# Minibinder design against a mimosoid disease resistance protein

The starting design is a 92-residue minibinder that lays its fifth strand along a strand of the target, a disease resistance protein from a mimosoid clade plant. The binder loop that follows runs along a target loop, and the first helix covers a hydrophobic patch. All structures here are predictions, and the binding outcomes come from scoring their interfaces rather than from experiment.

Target sequence, possibly a single domain: MQNGTVAPNVEAIVLDLKDSQRRSPLKVEALSRMRKLRLLIFRNVEFFGVLKDLSWELQHISWHRYPFTSLPSSYRPYNLRELILPDSCITSIWDEKKIPNSSIMDMLKRFSLLKNMNLSGSKDLIKLPNFEGLPYLERLEIE

Starting design: MKFKYGDKEKEANVKKKKEDGKIYYEIEGEVGNYIWLAEVYYDEDRKFWIIILYSGIKKSDEDDDVDLDILLVFTAALSEVLGKEYDLPVEN

Structure prediction before any mutation:
Amino acid sequence: MQNGTVAPNVEAIVLDLKDSQRRSPLKVEALSRMRKLRLLIFRNVEFFGVLKDLSWELQHISWHRYPFTSLPSSYRPYNLRELILPDSCITSIWDEKKIPNSSIMDMLKRFSLLKNMNLSGSKDLIKLPNFEGLPYLERLEIE
Amino acid sequence: MKFKYGDKEKEANVKKKKEDGKIYYEIEGEVGNYIWLAEVYYDEDRKFWIIILYSGIKKSDEDDDVDLDILLVFTAALSEVLGKEYDLPVEN
Repeated sequence: MQNGTVAPNVEAIVLDLKDSQRRSPLKVEALSRMRKLRLLIFRNVEFFGVLKDLSWELQHISWHRYPFTSLPSSYRPYNLRELILPDSCITSIWDEKKIPNSSIMDMLKRFSLLKNMNLSGSKDLIKLPNFEGLPYLERLEIE
Repeated sequence: MKFKYGDKEKEANVKKKKEDGKIYYEIEGEVGNYIWLAEVYYDEDRKFWIIILYSGIKKSDEDDDVDLDILLVFTAALSEVLGKEYDLPVEN
């Protein structure tokens, strides 16, 4: 049994700076090195910098005001069940210049477990994701 | 307490607490121009450790360029406490 008796391997981050004295954004670049995260929740925090990847073990992402125009092009969300990005800056889920049209099968593979997608308030969204063929999708919010 | 993070020595205050029968750790440490506070606990239902970072107390008027690696620093502090088998007393 390897639950609480070994050195900690933090796999879930909740960051909520609602009551913090900090007003400046945090640099985001260390996030690409956190390869074992399974849950990520960001509230009341602004980020800047370059997001090169995300943990492929993530099962839940809830990131209010996600500041980038797409998910990182190298990210493969094979385990992701919930993607919650309200009021994000997303214009497309993936950067199409880096993912050619033959990627329709790749998109189905990447989001194969996705159940809930929420992009509510993401006013810059130009291209809706192709949800046909996402086998487990149960909830989609775009408004 | 003092601990190694990479080639650098860092300092953090780690307290063991109990609330509603559940053990958690409070970690306080300086990163950049702020003193940050975190709660860390093992979620028995999900079988992993969760870190909740909140409240940065500003040390100075100078701004800083803090990266999210603050979370890695705090988990390293907890790993040092748990790895040395410290039996911290529960605090109120």

Each trial modifies the baseline, the best design up to that point.

1. Lysine goes in place of binder Ile51, a fifth-strand residue that rests on target Val10 and Ile13 and pairs its backbone with Ala12 and Val14. Computed binding drops sharply. No reliable complex emerges, probably because a charge is costly among these hydrophobic side chains.

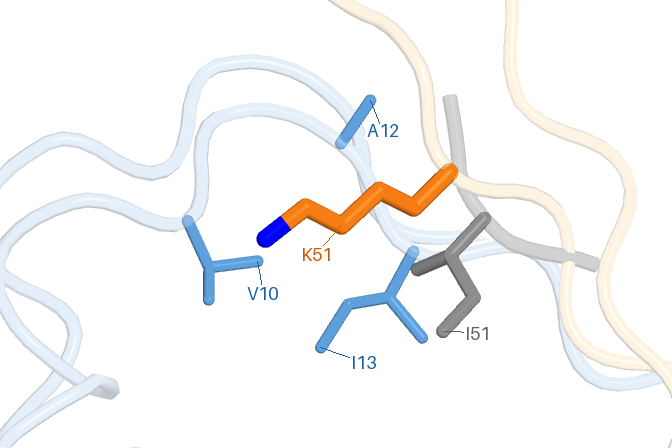
Lysine in place of Ile51 near target Val10, Ala12 and Ile13, with the old side chain gray, the new one orange and target residues blue. These views use one predicted model apiece and draw its polar contacts as dashes; only those that persist from model to model count as bonds in the text.

2. Tryptophan goes in place of binder Leu68, a helix residue that nestles against target Val28, Leu31, Phe42 and Phe47 and bonds to the Lys27 backbone. The variant is far inferior by the score. Its placement becomes uncertain, suggesting that the pocket cannot hold so large a ring.

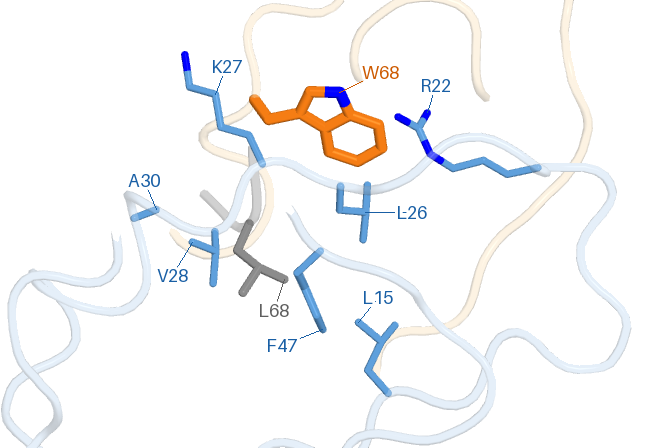
Tryptophan in place of Leu68, overlaid on the earlier pose, with target Leu15, Val28 and Phe47 among its neighbors.

3. The binder takes serine in place of Gly56, glutamine in place of Asp63 and alanine in place of Leu68. Gly56 hydrogen-bonds to target Ser20 and Gln21, Asp63 grazes Ser24, and Leu68 fills the pocket. Computed binding goes down. Ser56 bonds to the target's Arg22 backbone instead, while Gln63 and Ala68 make no lasting contact. The emptied pocket is a plausible cause, though it is not tested alone.

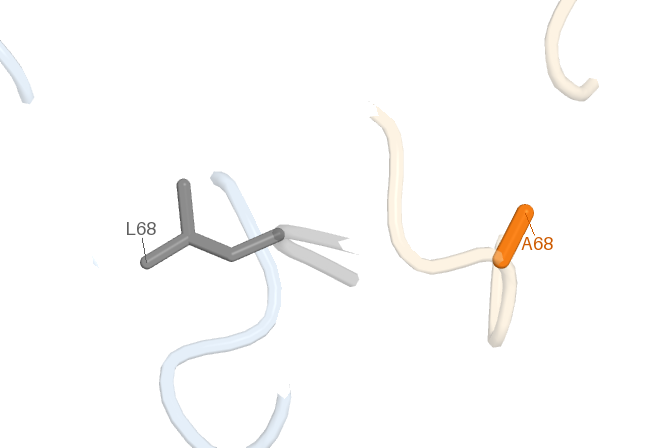
Alanine in place of Leu68, with the old binder overlaid on the new pose.

4. Glycine goes in place of binder Ala76, a helix residue with no stable target contact. The substitution is predicted to be beneficial and joins the baseline. Glycine makes no contact either, but binder Leu68 gains target Leu15 while binder Trp36 loses target Leu17. The helix may settle differently, although the contacts offer no clear explanation.

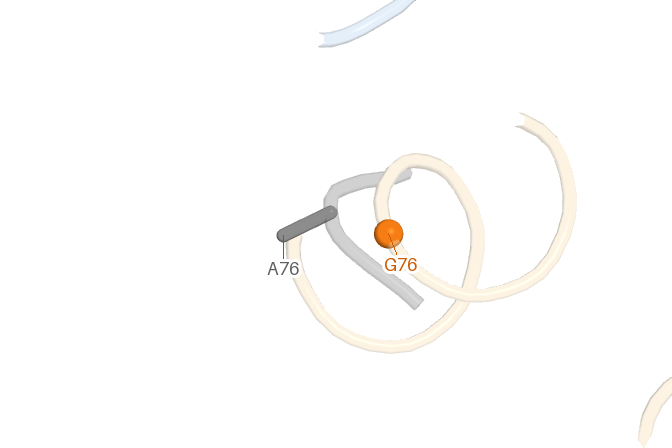
Glycine in place of Ala76, with no target residue close enough to show.

5. Serine goes in place of binder Ile57, a fifth-strand residue that only brushes target Gln21. Computed binding falls steeply. Serine loses that touch, and neighboring Gly56 loses its bonds to target Ser20 and Gln21. Isoleucine favors strand geometry and may hold this stretch in position.

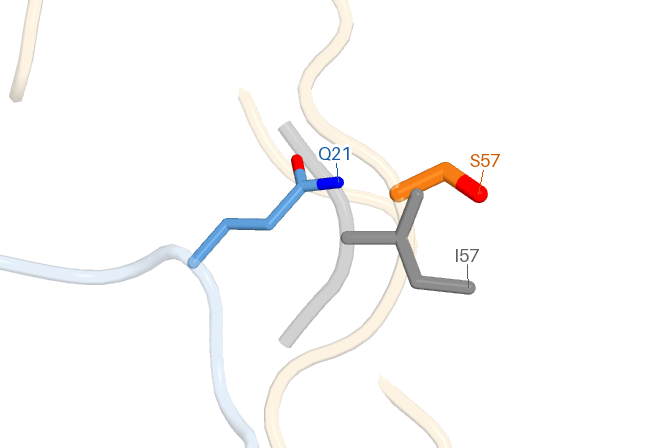
Serine in place of Ile57 beside target Gln21.

6. The binder helix takes glutamine in place of Leu68, valine in place of Leu78 and threonine in place of Glu80. Leu68 occupies the pocket, Leu78 rests on target Pro8, and Glu80 skims target Thr5. The result is much inferior by the score. The binder shifts, Gln68 merely grazes target Lys27, and Val78 loses Pro8. A polar amide probably suits the pocket poorly, but the other substitutions may contribute.

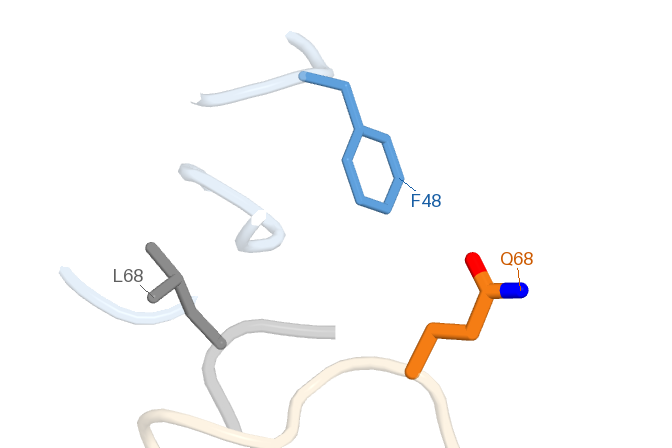
Glutamine in place of Leu68 near target Phe48, with the old binder overlaid on the new pose.

7. The binder takes phenylalanine in place of Tyr34, valine in place of Ser55 and serine in place of Asp63. Tyr34 lies against target Arg22, Ser55 lightly touches Leu17, Asp19 and Ser20, and Asp63 hydrogen-bonds to Ser24. The set is predicted to be strongly deleterious. No dependable pose remains. Each substitution reduces polarity near a largely polar target loop, which may be the reason.

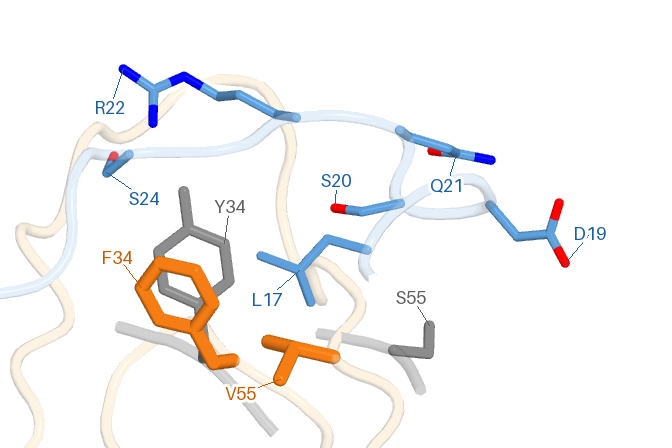
Valine in place of Ser55 and phenylalanine in place of Tyr34 near target Asp19, Ser20 and Arg22.

8. Phenylalanine goes in place of binder Asp64, a loop residue that holds target Arg22 through a salt bridge and a backbone hydrogen bond. Computed binding goes down a long way. Both links vanish, and binder Tyr34 and Trp36 also lose Arg22. The carboxylate likely positions the arginine against those rings.

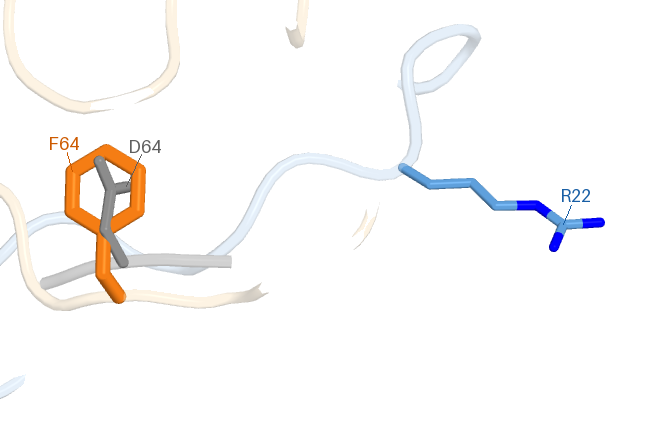
Phenylalanine in place of Asp64 beside target Arg22.

9. The binder takes glutamate in place of Lys58, valine in place of Leu82 and glutamine in place of Glu85. Lys58 packs and hydrogen-bonds with target Gln21, Leu82 brushes Pro8, and Glu85 has no stable contact. By the score, this variant is far inferior. Val82 rests on Pro8, but Glu58 hardly reaches Gln21, and binder Asp63 and Asp64 lose hydrogen bonds. The charge reversal may unsettle this already acidic region.

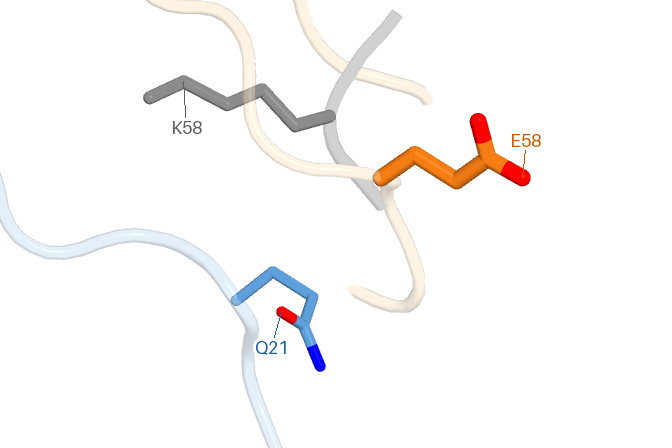
Glutamate in place of Lys58 beside target Gln21.

10. Asparagine goes in place of binder Asp67, which sits just before the helix, touches target Lys27 and Ala30, and bonds to the backbone of Glu29 and Ala30. The predicted effect is severely deleterious. Asparagine keeps the Lys27 contact and the Ala30 bond but loses the Glu29 bond. A carboxylate probably suits the backbone NH groups at the start of this target helix better than a neutral amide does.

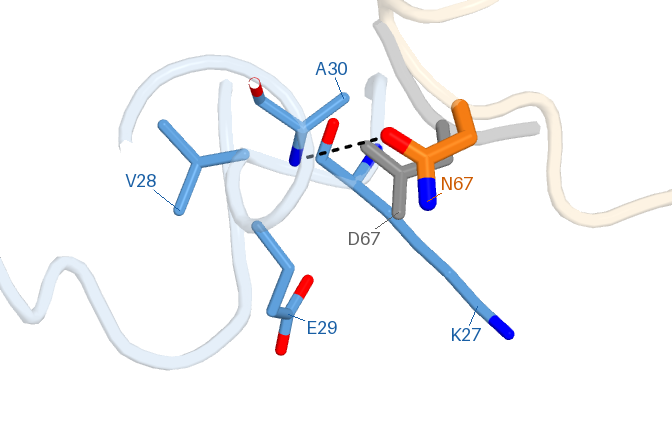
Asparagine in place of Asp67 near target Lys27, Val28, Glu29 and Ala30.

11. The binder takes glutamine in place of Lys4, alanine in place of Phe48 and proline in place of Asp64. Lys4 grazes target Asn3, Phe48 covers Glu11, Ala12 and Arg38, and Asp64 holds Arg22. Computed binding declines greatly. Ala48 reaches only Glu11, and Pro64 keeps the backbone bond to Arg22 without the salt bridge. Losing either the ring or the charge could be responsible.

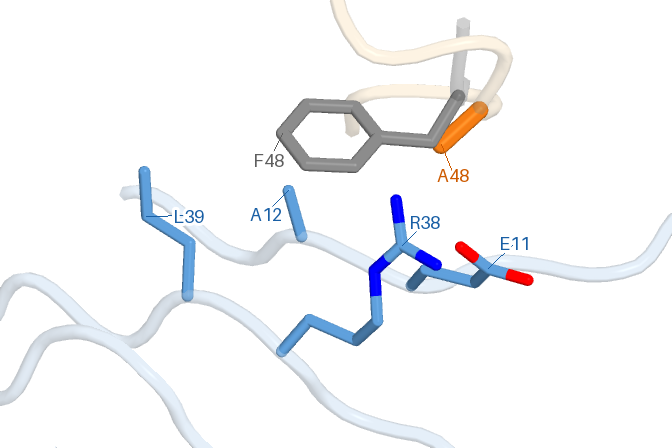
Alanine in place of Phe48 near target Glu11, Ala12, Arg38 and Leu39.

12. Glutamine goes in place of binder Lys47, a fifth-strand residue that lightly touches target Glu11 and Arg38. The substitution is predicted to be neutral and is not kept. Glutamine makes the same marginal contacts, so the charge seems to matter little.

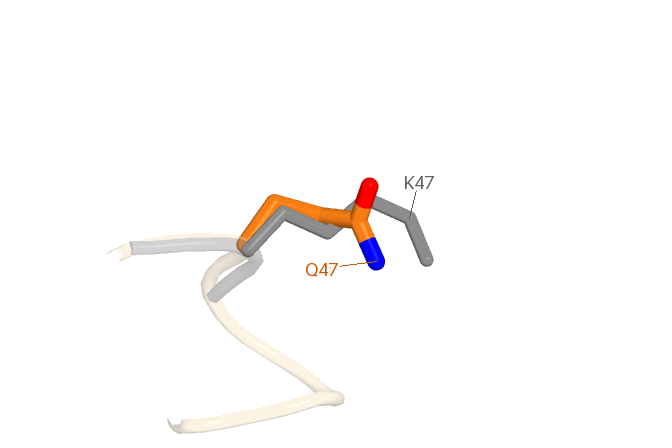
Glutamine in place of Lys47, with no target residue close enough to show.

13. The binder takes histidine in place of Tyr54, threonine in place of Gly56 and valine in place of Ser79. Tyr54 skims target Asp16, Leu17 and Asp19, Gly56 bonds to Ser20 and Gln21, and Ser79 bonds to the Val6 backbone. The combination is greatly inferior by the score. His54 remains marginal, while Thr56 and Val79 have no lasting contact. As in trial 3, a side chain at position 56 may hinder the close backbone approach, though neither trial isolates it.

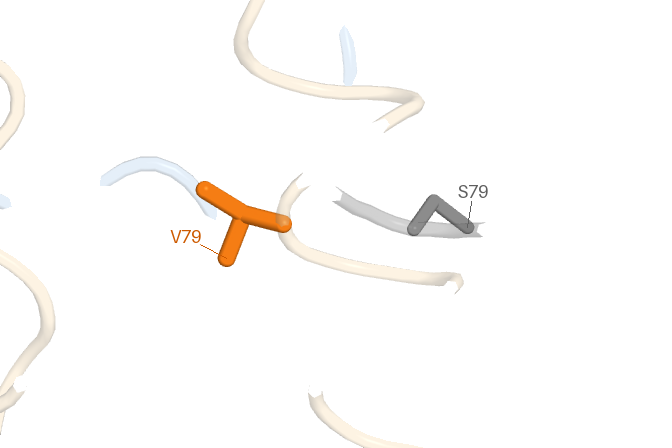
Valine in place of Ser79, with the old binder overlaid on the new pose.

14. The binder takes valine in place of Ile50, phenylalanine in place of Ile52 and alanine in place of Thr75. The old residues rest on target Ala12, Val14 and Val10, respectively. Computed binding goes up, and all three substitutions enter the baseline. Val50 keeps Ala12, Phe52 spans Val14 and Asp16, and Ala75 meets Pro8. Binder Arg46 and Phe48 gain target Leu39, while binder Trp49 loses its bonds to target Glu11 and Ala12. Broader packing may outweigh that loss, but no single substitution can be credited.

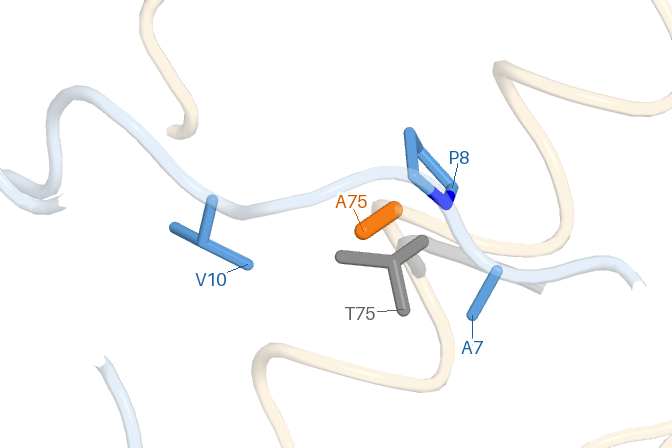
Alanine in place of Thr75 near target Ala7, Pro8 and Val10.

15. The binder takes valine in place of Ile51, leucine in place of Phe52 and glycine in place of Asp63. Ile51 pairs with target Ala12 and Val14, Phe52 covers Val14 and Asp16, and Asp63 bonds to Ser24. These substitutions are predicted to be highly deleterious. Val51 preserves the pairing, but Leu52 loses Asp16, Gly63 loses Ser24, and binder Asp64 releases target Arg22. A looser loop and thinner packing could both contribute.

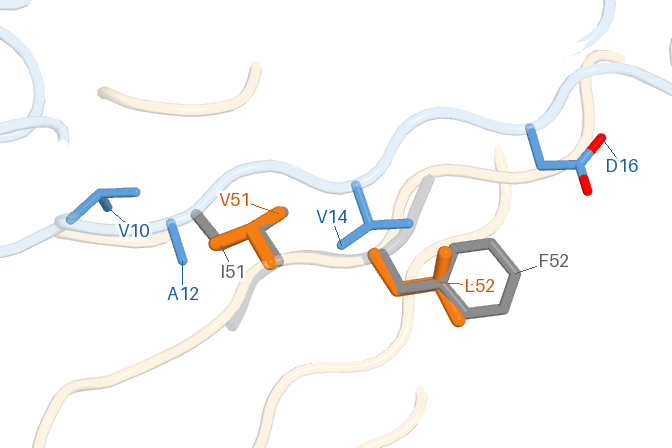
Valine in place of Ile51 and leucine in place of Phe52 near target Val10, Ala12, Val14 and Asp16.

16. Leucine goes in place of binder Tyr5, a first-strand residue lying against target Ala7. The variant is superior by the score and becomes the baseline. Leucine rests on target Pro8 instead, where a smaller aliphatic side chain may fit more snugly.

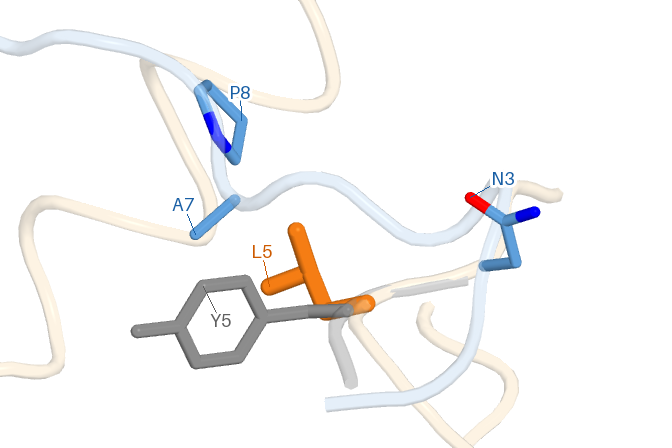
Leucine in place of Tyr5 near target Asn3, Ala7 and Pro8.

The best design is that of trial 16, carrying Leu5, Val50, Phe52, Ala75 and Gly76. It is far superior to the start by the score, with a confidently predicted interface.

Final design: MKFKLGDKEKEANVKKKKEDGKIYYEIEGEVGNYIWLAEVYYDEDRKFWVIFLYSGIKKSDEDDDVDLDILLVFAGALSEVLGKEYDLPVEN

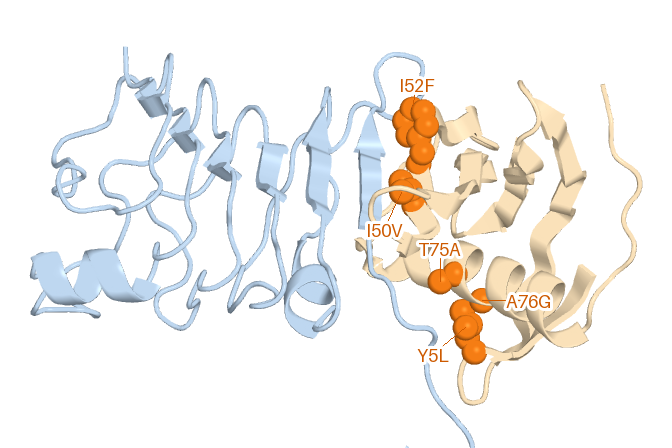
The final complex, with the target pale blue, the binder pale orange and side chains that differ from the start as orange spheres.

The predictions favor a binder strand paired with target Ala12, Val14 and Asp16, with a hydrophobic residue at binder position 51 and, on evidence from combined substitutions, phenylalanines at 48 and 52. They favor leucine at binder position 68 for the pocket lined by target Leu15, Val28, Leu31 and Phe47. Along the target's loop and adjoining helix, they favor binder Asp64 for Arg22 and binder Asp67 for the backbone at Ala30, supported by binder Ile57 and, less certainly, Gly56, Lys58 and Asp63. Near target Pro8, modest nonpolar side chains appear to suit. The models argue against a charge at binder position 51, a bulkier, much smaller or polar residue at 68, serine at 57, and removal of the carboxylate at 64 or 67.